The target was a carrier domain-containing protein from Streptomyces. Its binding site was a mostly helical surface, with a few loop residues, on which nonpolar side chains lay among polar groups and several arginines.

Target sequence: MERSTASEPPTLDELREAVAGLLGTTPEDIPVDGNLLQLGVDSICVMRLVNGWRRAGLRVSSRELFAEPTLLAWHRHLDALGHDTSGEARR

The starting design was a 91-residue minibinder: NNLEKFAERVAERVLRRVKKAKGKKEAKKFLEKDYEKFKKFIEKNMKDKKIAKRLIENFKEFYEYVIEADDDEELEEGVRLFLASFKRILQ

Modelled complex:
């Protein structure tokens, strides 16, 4: 855990664990296709996640997170940003 | 009401100061002053100390979100998230 600035996006499991931690529950309670807003992810949770991901170099838009509020959609968006960020700088 | 109007005025001030700041260090200095004023106002005007703590924590997340924003659109989205969270916490 000494590497605090890795640009790699979280895996789906890591994302699930992070969201479970914010909600105070277990990953098993969060279906990968479940509506995270209905599960309790609100504006402050989103700001926290975005703040944390931006520290890691993943420049995600909260608007896109609210447009499709599921782990699957968030993971795909973060994964695309991780590859774009590295590719954009090196192309 | 008074708390919502206060939150709106604070958010407008934050936007203005972040747009004028010459870098993150100056923005942080402005926002630290805004934070202290926000905290004092909430503590004076919110009887429930657990709710007051949540409102103050919400401001800290908003603070970081707007300092790290890439453009005006993200700053404005941060304001919308802050005000939505502020209203939600008051419920």
């Amino acid at each position: 855990m000494e590497r605090s600035t890795a640009s790699e996006p979280p895996t789906l499991d890591e994302l699930r664990e992070a969201v479970a931690g914010l909600l105070g529950t277990t990953p098993e309670d969060i279906p990968v296709d479940g509506n995270l807003l209905q599960l309790g992810v609100d504006s402050i949770c989103v700001m926290r996640l975005v703040n944390g991901w931006r520290r890691a170099g993943l420049r995600v838009s909260s608007r896109e997170l609210f447009a499709e509020p599921t782990l699957l959609a968030w993971h795909r968006h973060l994964d695309a940003l991780g590859h774009d960020t590295s590719g954009e700088a090196r192309r | 009401n008074n708390l919502e109007k206060f939150a709106e005025r604070v958010a407008e001030r934050v936007l203005r100061r972040v747009k004028k700041a010459k870098g993150k260090k100056e923005a942080k200095k402005f926002l630290e002053k805004d934070y202290e004023k926000f905290k004092k106002f909430i503590e004076k005007n919110m009887k429930d100390k657990k709710i007051a703590k949540r409102l103050i924590e919400n401001f800290k997340e908003f603070y970081e979100y707007v300092i790290e924003a890439d453009d005006d659109e993200e700053l404005e989205e941060g304001v919308r998230l802050f005000l939505a969270s502020f209203k939600r916490i008051l419920q």

All structures were models, and the effect of each swap on binding was computed rather than measured. The binder initially met the target mainly through its third and fourth helices. Each round altered the best design so far, called the parent sequence.

In round 1, the variant carrying R17K, E61L, A69S and D70A looked like a better binder than the starting design in the predictions. In helix 3, E61 had formed a salt bridge with target R48. Leucine gave up that bridge and a contact with target I44, but still lay against M47 and R48, whose aliphatic portions suit a nonpolar neighbor. D70A removed a loop salt bridge to target R59, which paired with binder E74 instead, and binder Y65 gained contact with target R54. Position 69 stayed marginal and position 17 had no lasting target contact. No swap could be credited alone, and all four entered the parent sequence.

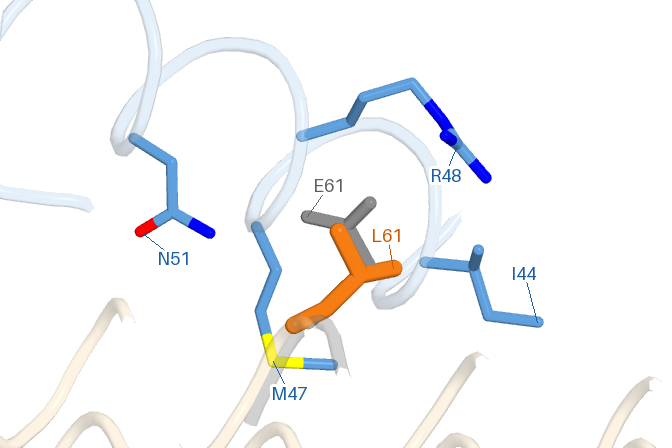
E61L is shown with the old side chain in gray, the new one in orange, and target I44, M47, R48 and N51 in blue. In every panel, a dashed line is a polar contact in that particular model; the text follows the consensus of the predictions, so the two can differ.

In round 2, N58D made predicted binding no different. The asparagine in helix 3 had only grazed target I44 and M47. Aspartate settled against I44, but binder I89 lost contact with that residue and binder R88 no longer rested on target D42. These shifts may have offset one another, and the parent sequence was kept.

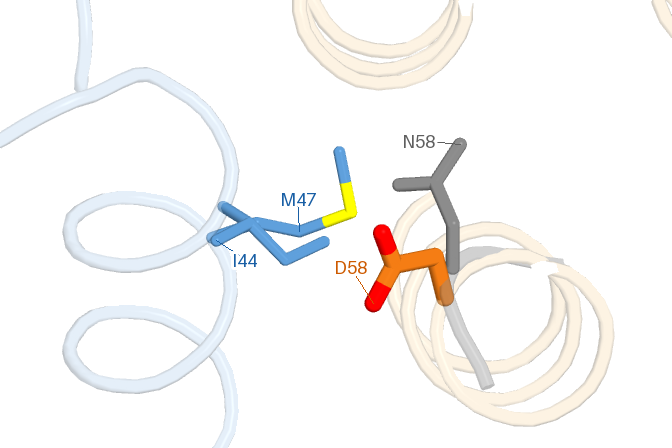
N58D is shown beside target I44 and M47.

With F82L swapped in for round 3, the design ended up a weaker predicted binder and was set aside. Both side chains made only glancing contact with target M47, yet binder L61 lost its contact with M47, as did binder I89 with target I44. The phenylalanine in helix 4 may have helped to position the residues that met the target.

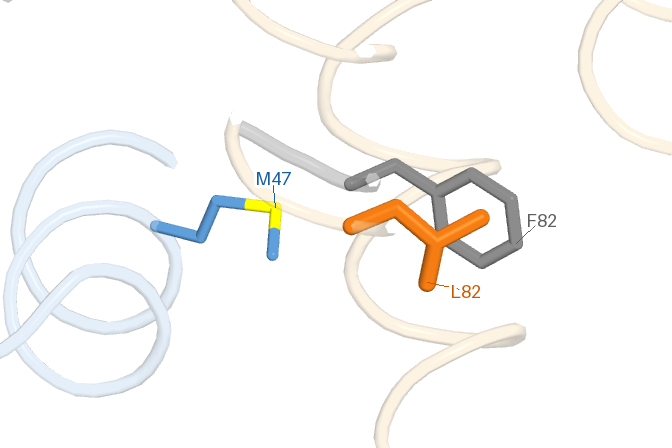
F82L is shown near target M47.

Taken on its own in round 4, E68S appeared to favor binding in the model. Glutamate at this helix 3 position had offered only a backbone hydrogen bond to target R59. Serine kept that bond and also nestled against target R54 and hydrogen-bonded to it, while binder L81 gained contact with target V46. A short hydroxyl side chain apparently fitted here better than a long acidic one, despite the nearby arginines. E68S joined the parent sequence.

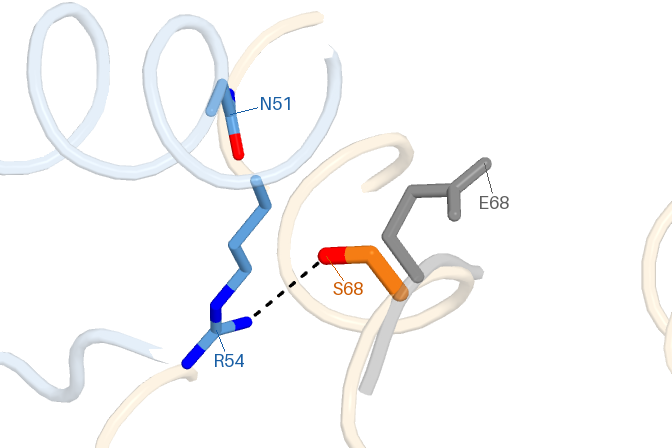
E68S is shown with target N51 and R54.

The round 5 variant, with N58D, Y65E, A84Q and R88K, was predicted to be a far worse binder than the parent sequence and was dropped. It could not be placed reliably on the target, so its contacts were unknown. In the parent sequence, Y65 had lain against target M47, V50 and R54 and hydrogen-bonded to S62. Putting a charge in place of that ring was a plausible cause, although the accompanying swaps may have contributed.

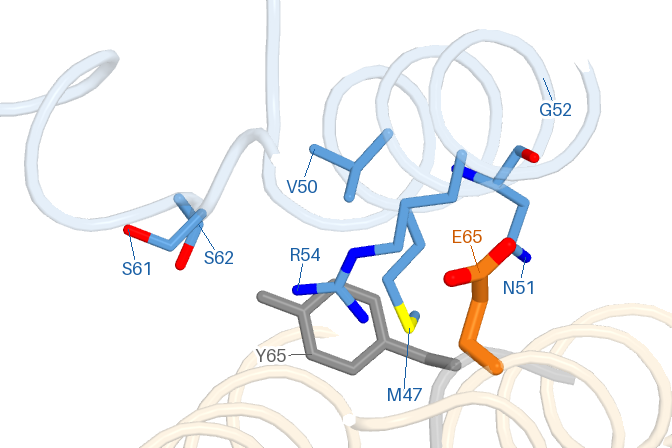
Y65E is shown with the variant superimposed on the earlier design's pose, among target M47, V50, N51, G52, R54, S61 and S62.

In round 6, E64D left computed binding about the same. Binder E64 had leaned on target N51 and R55 and formed a salt bridge with the latter, whereas the shorter aspartate scarcely reached either. The bridge thus seemed to add little, as is common for charge pairs that compete with water. The parent sequence stayed as it was.

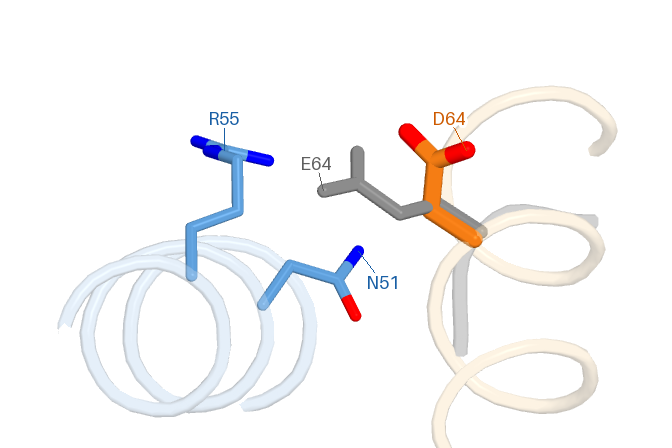
E64D is shown next to target N51 and R55.

With Y65Q, S69N, A70F and R88Q in round 7, the design ended up a far weaker predicted binder. Q65 touched target N51 but lacked the tyrosine's contacts with M47, V50, R54 and S62, and Q88 could not keep the salt bridge to target D42. In the binder's loop, N69 hydrogen-bonded to target R54 as S68 ceased to, and F70 found no lasting partner. New polar contacts apparently failed to make up for the losses, though the cost could not be assigned to one swap. None was retained.

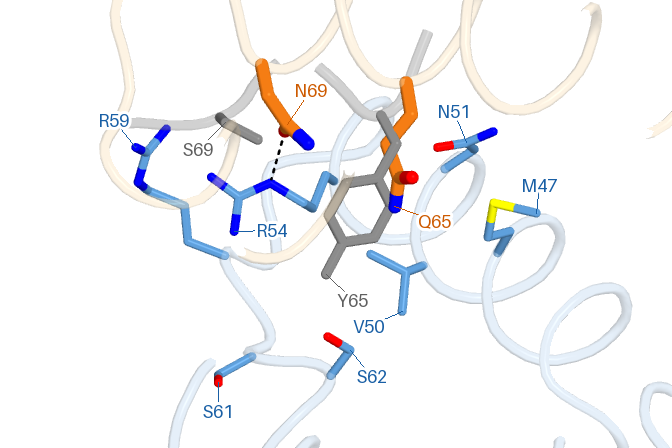
Y65Q and S69N are shown with target M47, V50, N51, R54, R59, S61 and S62.

Taken alone in round 8, Y65A appeared to disfavor binding in the model and was not kept. Alanine preserved a backbone hydrogen bond to target N51, but could neither cover M47 and V50 nor reach S62. Binder S68 also lost its hydrogen bond to target R54. This single swap supported a role for the tyrosine side chain, which offers a broad ring to a nonpolar surface and a hydroxyl to its polar edge.

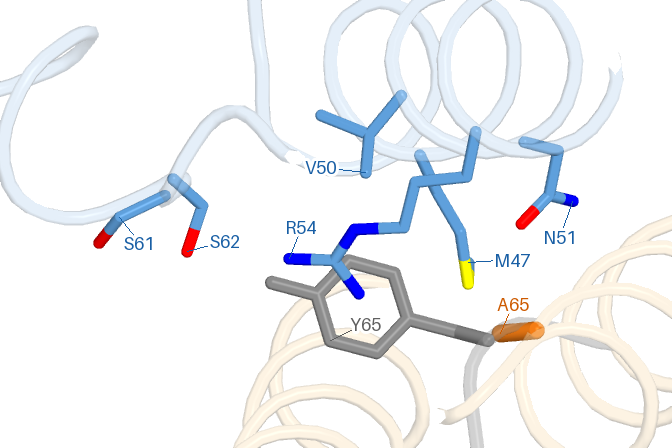
Y65A is shown among target M47, V50, N51, R54, S61 and S62.

In round 9, the F62Q variant looked like a far worse binder than the parent sequence in the predictions and was discarded. Direct contacts did not explain this, since both residues merely brushed target M47. A polar amide in place of an aromatic ring may have disturbed the packing that held helix 3 in position.

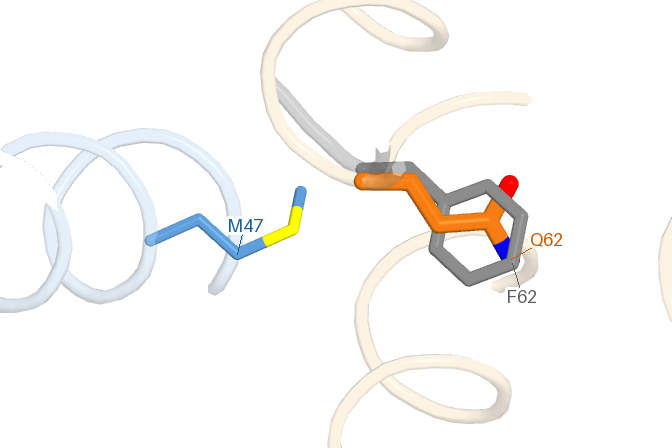
F62Q is shown close to target M47.

In round 10, A70G made no appreciable difference to predicted binding. Alanine and glycine alike only skimmed target R59, suggesting that the methyl group in this binder loop mattered little. The contact between binder L81 and target V46 disappeared without evident cost. Alanine remained in the parent sequence.

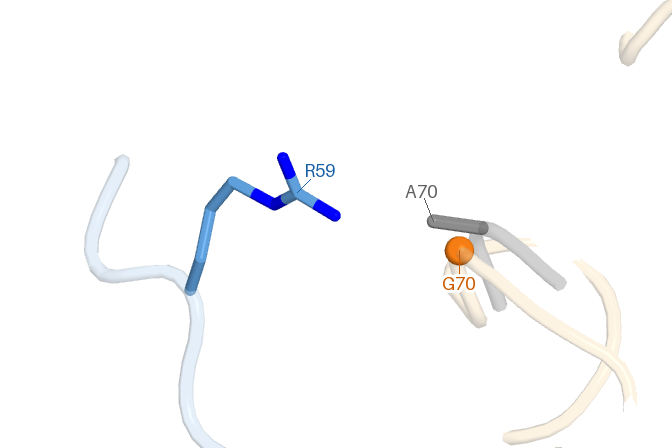
A70G is shown alongside target R59.

With E73D swapped in for round 11, the design was expected to bind much like the parent sequence, which was retained. The glutamate in helix 4 had formed a salt bridge with target R63, and aspartate, shorter by a methylene, hardly touched it. As at binder position 64, a pairing with a target arginine seemed dispensable.

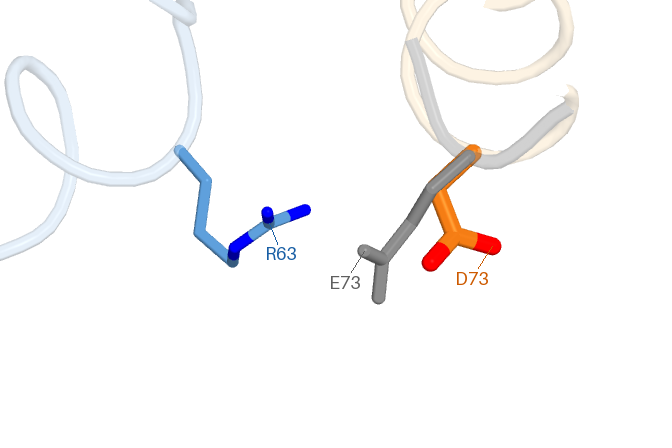
E73D is shown with target R63.

Taken together in round 12, N58T, L61R, F62Y and S85K were predicted to disfavor binding strongly, and none was carried forward. No trustworthy bound arrangement emerged, so any explanation rested on the earlier contacts. Arginine at binder position 61 would have brought a positive charge near target R48, and lysine at 85 would have needed room where a small serine had met target S43 and I44. Either could have been costly, as could the swaps at 58 and 62.

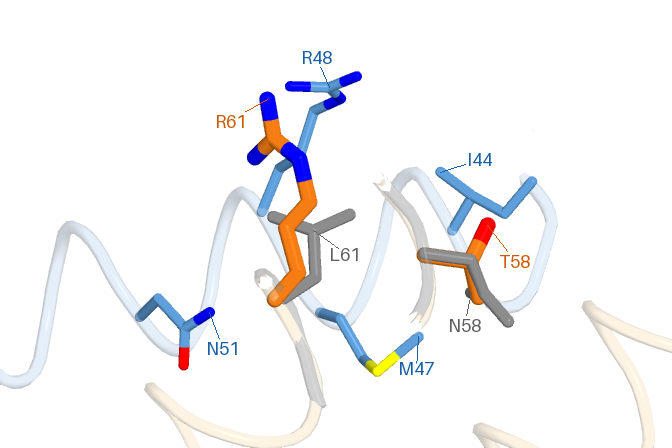
L61R and N58T are shown with the variant overlaid on the earlier design's pose, near target I44, M47, R48 and N51.

The round 13 variant, with L61D, Y63A, S69A and R88K, looked neither better nor worse than the parent sequence in predicted binding and was not adopted. D61 kept contact with target M47 and the backbone hydrogen bond to N51, and both it and binder E57 formed salt bridges with target R48. K88 preserved the bridge to target D42, while binder positions 63 and 69 still made little or no contact. Charge pairing may have compensated for the smaller nonpolar surface, so leucine at 61 did not seem essential in this combination.

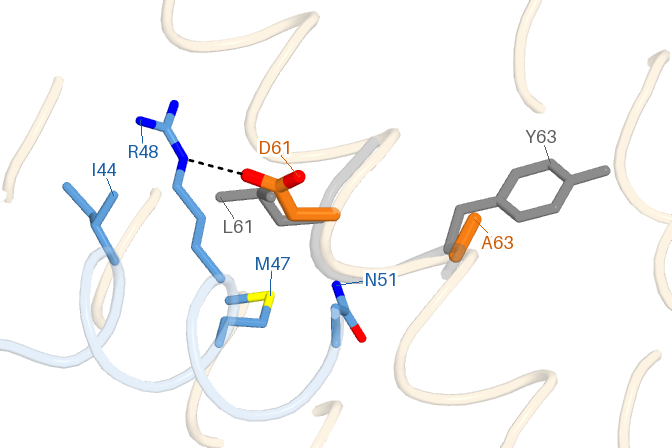
L61D and Y63A are shown with target I44, M47, R48 and N51.

In round 14, S85T made predicted binding far weaker and was rejected. The serine in helix 4 had fitted against target S43 and I44. Threonine kept only I44, while binder I89 lost that same partner and binder L81 lost target V46. Those last two losses had each been tolerated in other rounds, so the contacts did not fully explain the drop. The added methyl branch may have crowded a spot where the helix ran close to the target.

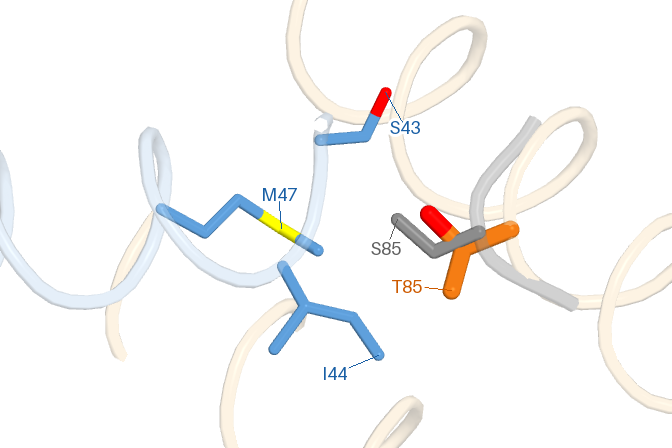
S85T is shown beside target S43, I44 and M47.

With N58D, Y65A, S68N and R80I in round 15, the design ended up a far weaker binder in the model, and the parent sequence stood. A65 lacked the tyrosine's contacts, and N68 kept the backbone bond to target R59 but no longer engaged R54. R80I removed a positive charge near target R63, yet any relief was outweighed. The decline exceeded that of Y65A alone, suggesting a further cost from the other swaps, possibly the loss of serine at 68.

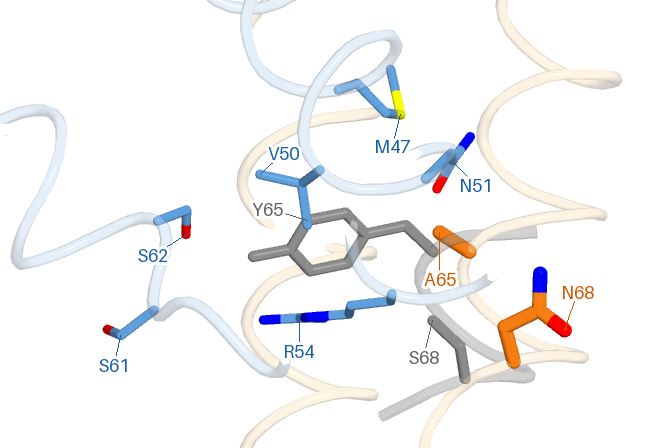
Y65A and S68N are shown among target M47, V50, N51, R54, S61 and S62.

Taken on its own in round 16, S85A appeared neutral for computed binding, and serine was retained. Like threonine, alanine stayed against target I44 and lost the contact with S43. Their different outcomes therefore pointed to size or branching as the constraint at binder position 85, with the hydroxyl apparently optional.

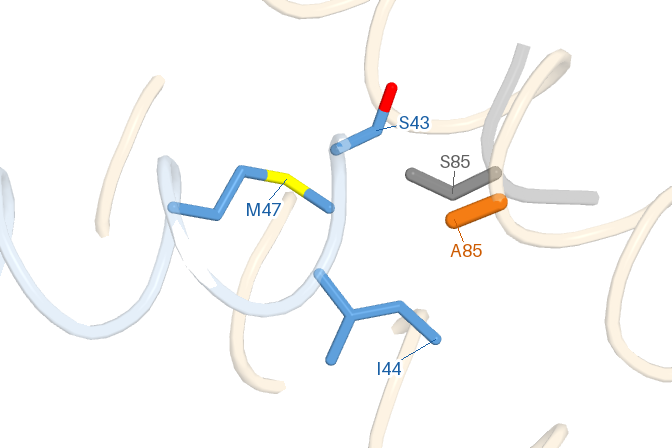
S85A is shown next to target S43, I44 and M47.

In round 17, the E57D variant was predicted to be neither a better nor a worse binder than the parent sequence and was not taken forward. Binder E57 had paired with target R48 in the starting design, but had no persistent target contact in the parent sequence. Aspartate had none either, so there was presumably little to lose.

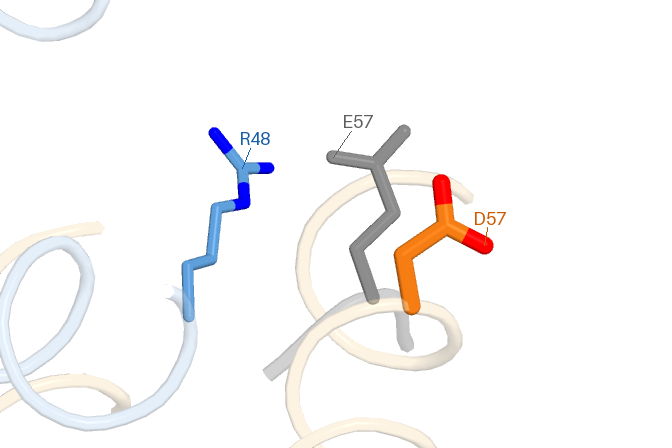
E57D is shown with target R48.

The best design overall was the one obtained in round 4, which carried R17K, E61L, E68S, A69S and D70A. It was predicted to bind far better than the starting design, and its interface was modeled with confidence.

Final sequence: NNLEKFAERVAERVLRKVKKAKGKKEAKKFLEKDYEKFKKFIEKNMKDKKIAKRLIENFKLFYEYVISSADDEELEEGVRLFLASFKRILQ

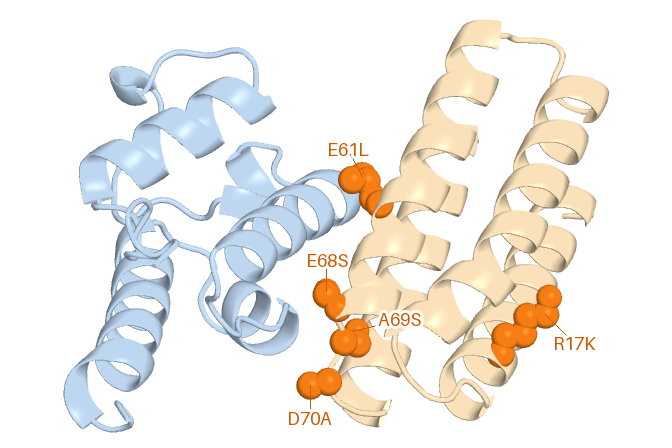
The whole final complex is shown with the target in pale blue, the binder in pale orange, and side chains that differ from the start as orange spheres.

Overall, the predictions favored a binder whose third and fourth helices covered the nonpolar patch around target I44, M47 and V50. On helix 3, they favored tyrosine at 65, spanning target M47, V50, R54 and S62, and a small hydrogen-bonding serine at 68 beside target R54. Binder position 61 accepted leucine or, in one combination, aspartate against target M47 and R48. On helix 4, position 85 needed to be small, either serine or alanine. Binder L81 and I89 supplied nonpolar contacts but were never varied, and either arginine or lysine at 88 paired with target D42.

The salt bridges from binder E64 and E73 could each be spared, and positions 57 and 70 tolerated conservative swaps. The predictions argued against removing the ring at binder position 65, adding bulk at 85, or replacing binder F62 and F82 with nonaromatic residues, even though those phenylalanines scarcely touched the target.